# Reading a nanobody interface, mutant by mutant

The target is a 1-deoxy-D-xylulose 5-phosphate reductoisomerase N-terminal domain-containing protein from a Chloroflexota bacterium. The binder is a 125-residue nanobody.

Target sequence: MVIKKKGLAILGSTGSIGTQTLDIVRSFPNNFKVIGLAANNNIACLKNQIEEFSPKSISFNPSSPNKHFLKHFSYSNILMEDMVKDPDVDIVIAATNGCSSLKPIIEAINSKKKNWSCK

Starting nanobody: QVQLVESGGGVVQTGDSLMLSCTVSGHISDNARLGWFRQTPRKQREFVAAINWKRDNTIYGNSVKGRFTVSRDNAKNMVYLRMNSLKPEDTAVYFCAVLERPGLSVYNPNNFDYWGQGTQVTVSS

Predicted structure:
Amino acid sequence: MVIKKKGLAILGSTGSIGTQTLDIVRSFPNNFKVIGLAANNNIACLKNQIEEFSPKSISFNPSSPNKHFLKHFSYSNILMEDMVKDPDVDIVIAATNGCSSLKPIIEAINSKKKNWSCK
Amino acid sequence: QVQLVESGGGVVQTGDSLMLSCTVSGHISDNARLGWFRQTPRKQREFVAAINWKRDNTIYGNSVKGRFTVSRDNAKNMVYLRMNSLKPEDTAVYFCAVLERPGLSVYNPNNFDYWGQGTQVTVSS
């Protein structure tokens, strides 16, 4: 049996914790993969993340003035609630409110939590 | 079983253009990405460009951005690399590769599942 990579849904992927989480994925490609990326208004950063990682799903603010940057990617904008229900998602990183440390992500991985949120 | 065959390599002069082709045999996922890498002796493989198999997003390495264009023709199971304004520094063996799994960075050659045998490009001064 091959050890399966852990699938991540990253809510707030363009913020500090979200970008640090993606650095972990780059550093540990045998352990993690990105299933979902969710951002609000930083569509330019989300675009770059989509180009690098090609996640299964994305979520963003449908009222964002910059959503046209994603027009040619053929993604549907899904709800974050639906993204996290995907059976490929093993861990949800809820990084929407200003955490600036990798330590909570490492602790969530080590404790086998399915959900982690910034406090 | 996926097989990749590169073609179109050769010897050209500085400033020339050249187009490489990669023929894909076998089934690959709709979410797959096709990448081009290049390698010189004693160096690690360098990321050149990638394109999604079914989505039209592309990504380029910094050293080739603005000069190279990756494209695909799904009807022919082909991926192309058009190389313009070639320099001696572009001399390398060019490889086509497939990354089937979503969520992994295209920059890391170790993430790619299938590789072609490579085609030599030599750019003379």

The site centres on target residues Glu51, Glu52 and Phe53, which end a helix, and the loop that follows through Ser54, Pro55 and Lys56. Around them lie Lys5, Pro29, a strand carrying Lys33 and Val34, and a loop from His72 to Tyr75. The nanobody meets this surface with its three binding loops, CDR1, CDR2 and CDR3. Numbering runs sequentially along each chain, without an antibody scheme.

Every structure and outcome here is a prediction, with no experimental affinity data behind it. Each mutant is built from, and compared with, the best design so far: the working design.

## 1. Positions 57 and 105

Q: The binder's Asn57 rests on target Phe73, while its Ser105 hydrogen-bonds to Glu52 and touches Phe53. With tyrosine in place of Asn57 and threonine in place of Ser105, does binding match, exceed or fall short of the start?

A: It is predicted to fall short, and the mutant has no reliable pose. Both side chains grow, so crowding is plausible, but either mutation could be responsible.

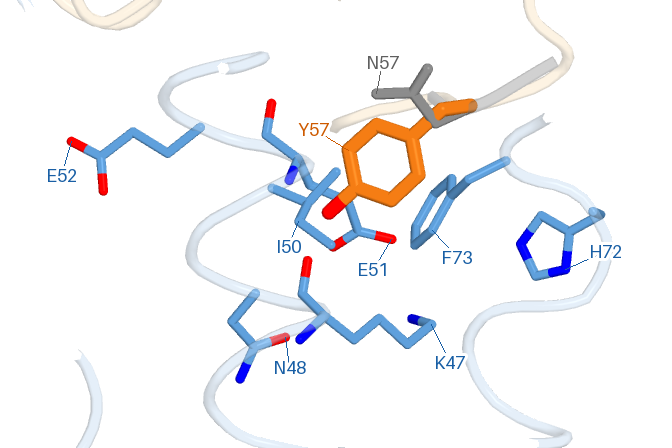
Tyrosine (orange) in place of Asn57 (gray), overlaid on the earlier pose, with target residues including Glu51 and Phe73 in blue. Only one of the repeated predictions is pictured each time, with dashes for its possible hydrogen bonds; only those that persist from model to model count as bonds in the text.

## 2. Positions 104 and 111

Q: In CDR3, Leu104 lies against target Lys5 and Lys33, and Asn111 grazes Pro29. Do lysine in place of Leu104 and proline in place of Asn111 make the binder less effective?

A: Yes, far less effective in the prediction, with no dependable placement on the target. The two target lysines may repel the new one, or proline may distort the loop.

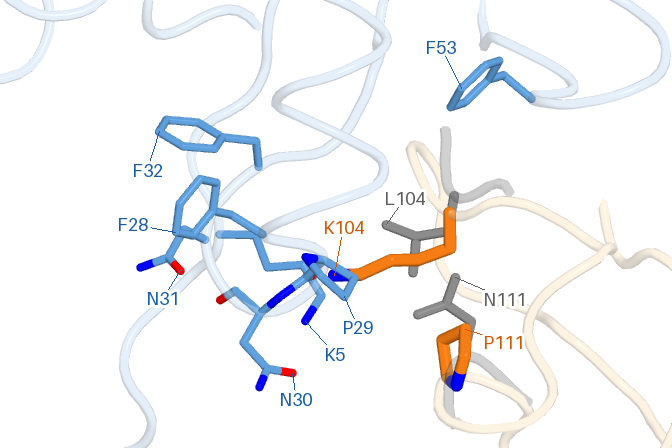
Lysine at 104 and proline at 111, overlaid on the earlier pose near target Lys5 and Pro29.

## 3. Position 33

Q: Arg33 in CDR1 hydrogen-bonds to the backbone of target Glu52 and Phe53 and leans on Ser54. Does glutamine in place of Arg33 leave binding unchanged?

A: No, predicted binding drops sharply, and the pose becomes uncertain. A helix's end exposes carbonyl oxygens that suit a positively charged hydrogen-bond donor. Glutamine probably lacks both the reach and the charge to stand in.

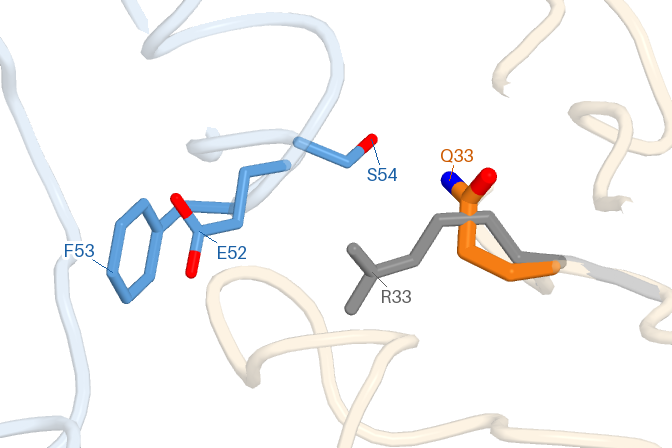
Glutamine at 33, overlaid on the earlier pose beside target Glu52, Phe53 and Ser54.

## 4. Position 31

Q: Asn31, also in CDR1, makes no lasting contact with the target. Is binding lost with aspartate in place of Asn31?

A: No, a large gain is predicted, and this becomes the working design. Asp31 makes no lasting contact either, although the binder's Leu104 now also meets target Pro29. The contacts do little to explain so large a change. The added negative charge might influence loop shape or act at a distance on this lysine-rich target.

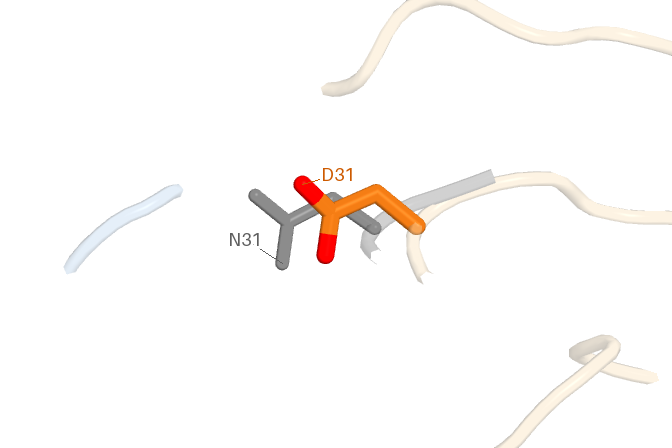
Aspartate in place of Asn31, with no target residue close enough to draw.

## 5. Position 103

Q: Gly103 in CDR3 forms backbone-to-backbone hydrogen bonds with target Val34 and Phe53. With valine in place of Gly103, does binding match, exceed or fall short of the working design's?

A: It falls far short in the model, and no convincing pose emerges. Having no side chain, glycine lets backbones approach closely and adopt unusual angles. Branched valine probably obstructs that fit.

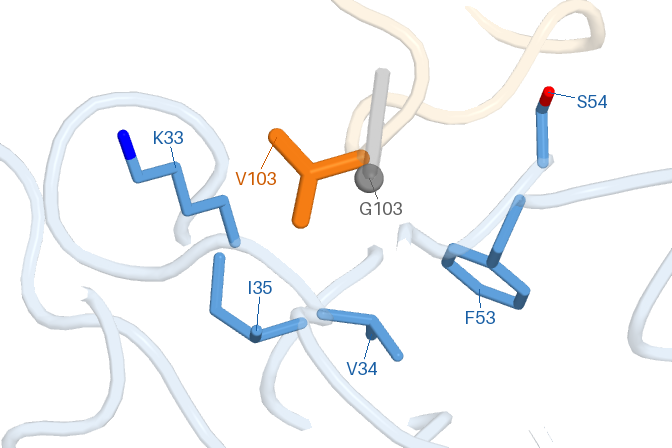
Valine at 103, overlaid on the earlier pose near target Val34 and Phe53.

## 6. Position 106

Q: Val106 in CDR3 sits against target Glu52, and their backbones share a hydrogen bond. Does alanine in place of Val106 render the binder less effective?

A: No, it is predicted to be about equally effective, and the working design keeps valine. Alanine gives up the packing but preserves the hydrogen bond, suggesting that the backbone does most of the work here.

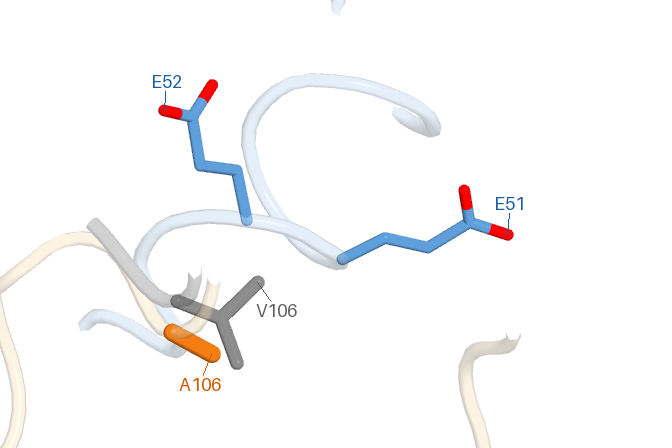
Alanine in place of Val106, beside target Glu51 and Glu52.

## 7. Positions 57 and 101

Q: Asn57 in CDR2 touches target Phe73, and Arg101 in CDR3 sits near the like charge of target Lys5. Does lysine in place of both Asn57 and Arg101 leave binding unchanged?

A: No, computed binding goes down. Lys57 still touches Phe73, Lys101 has no consistent partner, and the binder's Arg55 stops resting on target Tyr75. That loss may contribute, though it cannot be assigned to either mutation alone.

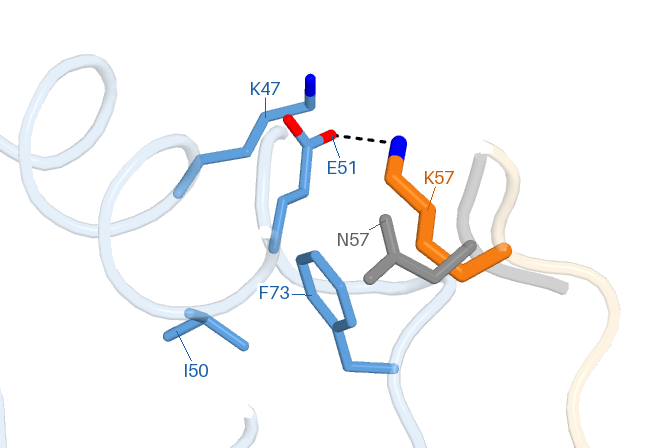
Lysine in place of Asn57, with target Lys47, Ile50, Glu51 and Phe73.

## 8. Position 33

Q: In the working design, Arg33 hydrogen-bonds to the backbone of target Glu52 and contacts Ser54. Is binding lost with alanine in place of Arg33?

A: Yes, predicted binding declines steeply, leaving no trustworthy pose. Alanine removes the hydrogen-bonding group altogether. Since polar glutamine also fares badly, arginine's length and charge both look relevant.

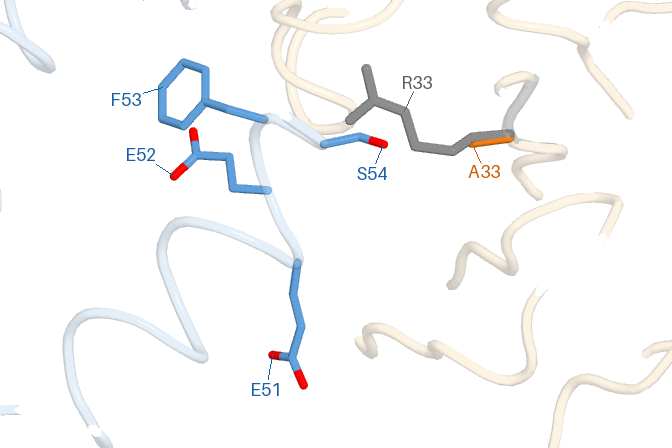
Alanine at 33, overlaid on the earlier pose beside target Glu51 through Ser54.

## 9. Positions 103 and 111

Q: The binder's Gly103 bonds to the backbone of target Val34 and Phe53, while its Asn111 brushes Pro29. With proline in place of Gly103 and tryptophan in place of Asn111, does binding hold, rise or fall?

A: It is predicted to fall a long way, and the binder's placement is unclear. Proline has no backbone amide hydrogen to donate and stiffens the loop, making it a likely culprit, though bulky tryptophan could contribute too.

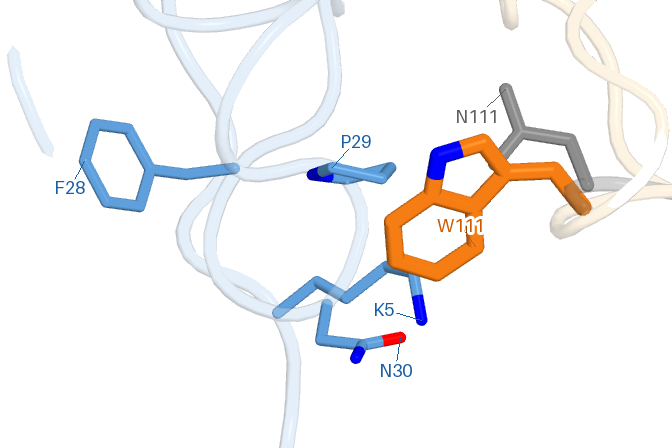
Tryptophan at 111, overlaid on the earlier pose near target Phe28, Pro29 and Asn30.

## 10. Position 106

Q: The binder's Val106 meets target Glu52 through packing and a backbone hydrogen bond. Does tyrosine in place of Val106 make the binder less effective?

A: Yes, much less effective in the model, with no pose reliable enough to read contacts from. As alanine is tolerated, size is the likely problem: a large ring may keep the two backbones from pairing.

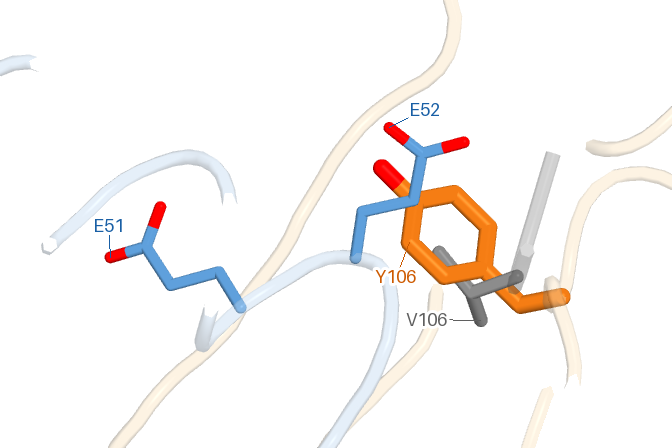
Tyrosine in place of Val106, with target Glu51 and Glu52.

## 11. Positions 99 and 104

Q: In CDR3, Leu99 has no persistent target contact, while Leu104 lies against target Lys5, Pro29 and Lys33. Do isoleucine in place of Leu99 and glycine in place of Leu104 leave binding unchanged?

A: No, predicted binding goes up, and both mutations join the working design. Ile99 still has no regular partner, and Gly104 only skims target Glu52 and Phe53. Elsewhere, the binder's Arg55 gains hydrogen bonds to the backbone of target Phe73 and Ser74. A more flexible CDR3 may let the nanobody settle better, but neither mutation is tested alone.

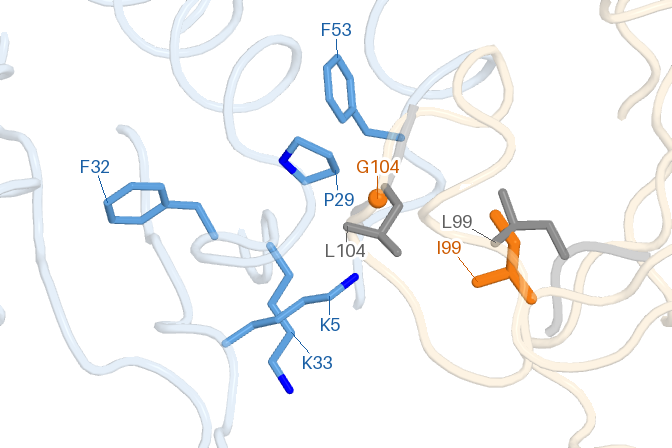
Glycine at 104 and isoleucine at 99, with target Lys5, Pro29, Lys33 and Phe53.

## 12. Position 57

Q: The binder's Asn57 now touches both Glu51 and Phe73 on the target. Is binding lost with isoleucine in place of Asn57?

A: No, modelled binding improves, and Ile57 is carried forward. It touches the same two residues, so the gain probably reflects better-matched chemistry. A hydrophobic side chain suits the phenylalanine ring and glutamate's carbon stem, and avoids the cost of stripping water from an amide.

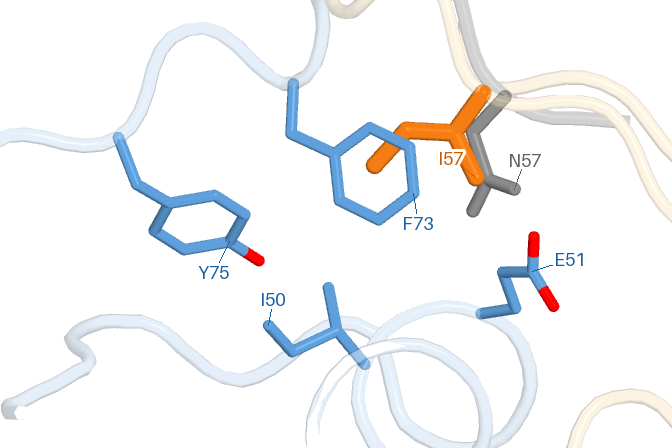
Isoleucine in place of Asn57, with target Ile50, Glu51, Phe73 and Tyr75.

## 13. Positions 56 and 102

Q: Asp56 in CDR2 grazes target His72 and Phe73, and Pro102 in CDR3 rests on target Pro55 and Lys56. With glutamate in place of Asp56 and tryptophan in place of Pro102, does binding match, exceed or fall short of the working design's?

A: It roughly matches in the prediction, and neither mutation is kept. Glu56 remains a glancing contact, while Trp102 keeps proline's partners and adds target Ile35 and Asp88. The extra contact brings no clear benefit, perhaps because proline's rigidity is lost.

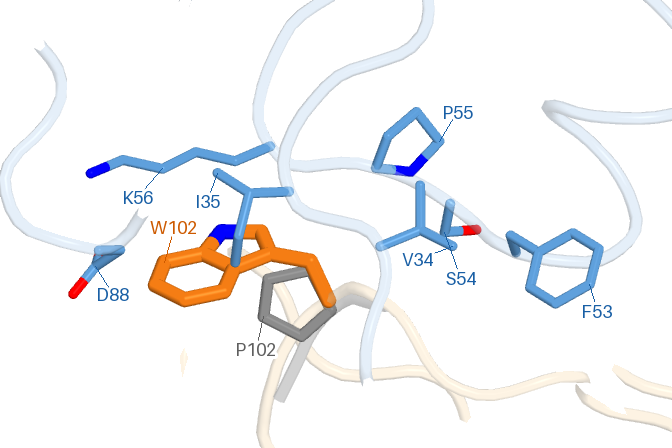
Tryptophan in place of Pro102, with target Ile35, Pro55, Lys56 and Asp88.

## 14. Position 103

Q: The binder's Gly103 still pairs with the backbone of target Val34 and Phe53. Does threonine in place of Gly103 render the binder less effective?

A: Yes, it is predicted to be less effective. Thr103 touches and hydrogen-bonds to target Lys5, and the binder's Arg33 gains a bond to the backbone of Glu51. However, glycine's backbone bonds disappear, and Pro102 loses its contact with target Pro55. The new interactions apparently cannot replace that close fit.

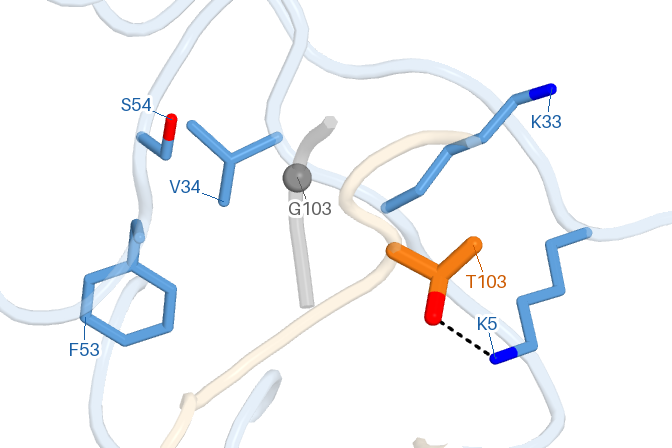
Threonine in place of Gly103, with target Lys5, Val34 and Phe53.

## 15. Position 55

Q: Arg55 in CDR2 hydrogen-bonds to the backbone of target Phe73 and Ser74 and lies against Tyr75. Is binding lost with glycine in place of Arg55?

A: Yes, computed binding declines heavily. Gly55 finds no stable contact, and the pose shifts. The binder's Asn52 loses its hydrogen bond to target Ser54, while Pro102 and Val106 lose their packing against Pro55 and Glu52, respectively. Such widespread losses suggest that Arg55 helps orient the whole nanobody.

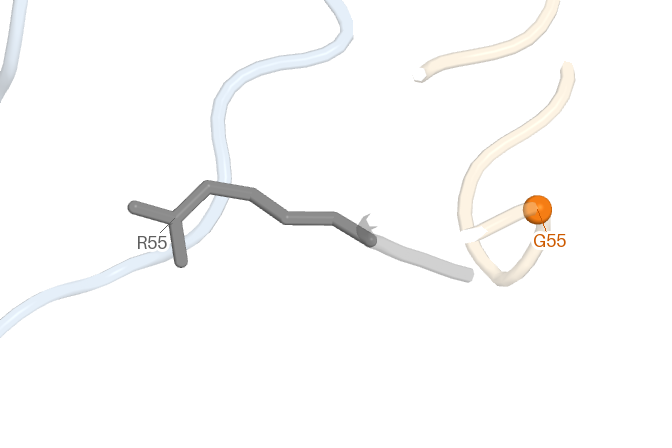
Glycine in place of Arg55, with the earlier binder overlaid on the new pose and no target residue close enough to draw.

## 16. Positions 33 and 57

Q: The binder's Arg33 bonds to the backbone of target Glu52 and touches Ser54, while Ile57 contacts Glu51 and Phe73. Do methionine in place of Arg33 and proline in place of Ile57 leave binding unchanged?

A: No, predicted binding falls sharply, without a well-defined pose. Methionine is long but cannot supply arginine's hydrogen bond, which fits the other results at 33. Proline may also disturb CDR2, and the two effects cannot be separated.

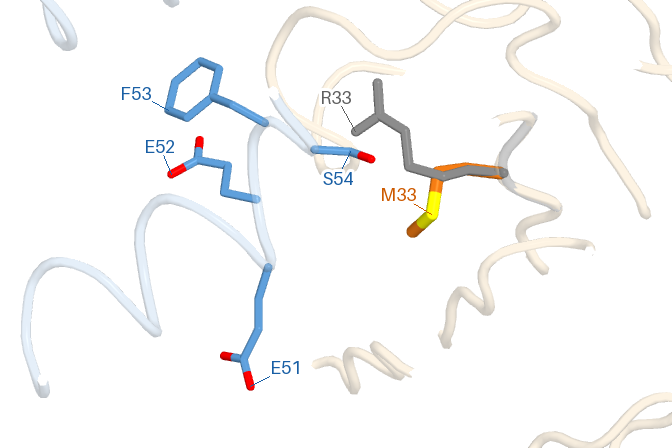
Methionine at 33, overlaid on the earlier pose beside target Glu51 through Ser54.

## What this target wants

The best design overall is mutant 12, which carries Asp31, Ile57, Ile99 and Gly104. Its interface is modelled with confidence, and it is predicted to bind far better than the start.

Final nanobody: QVQLVESGGGVVQTGDSLMLSCTVSGHISDDARLGWFRQTPRKQREFVAAINWKRDITIYGNSVKGRFTVSRDNAKNMVYLRMNSLKPEDTAVYFCAVIERPGGSVYNPNNFDYWGQGTQVTVSS

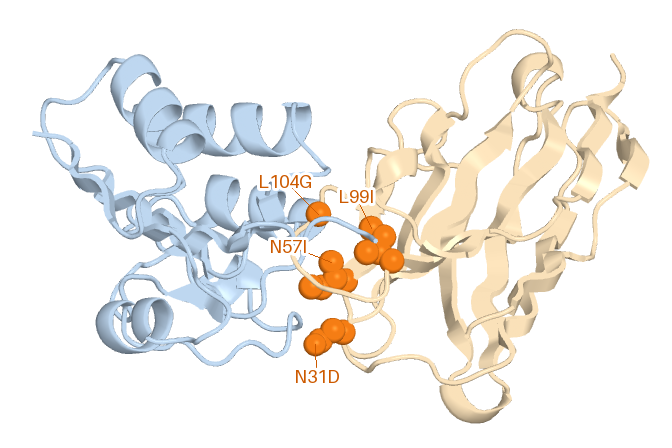
The final complex, with the target pale blue, the binder pale orange and side chains that differ from the start as orange spheres.

The predictions favor a binder that grips the target's exposed backbone. That means arginine at 33 for the helix end, arginine at 55 for the Phe73 to Tyr75 loop, and glycine at 103 to approach Val34 and Phe53. Position 106 bonds through its own backbone and suits a small residue, valine or alanine.

Around this core, hydrophobic isoleucine is favored over asparagine at 57. Aspartate at 31 and the pair of Ile99 and Gly104 also help, apparently indirectly. The binder's Asn52 bonds to target Ser54, Ile59 meets Glu51, Pro102 rests on Pro55 and Lys56, and Ser105 and Tyr107 engage Glu52, though none of these positions is tested alone.

The predictions argue against replacing either arginine, adding a side chain at 103, or putting a large ring at 106. More tentatively, they discourage a positive charge at 104, beside the target's lysines.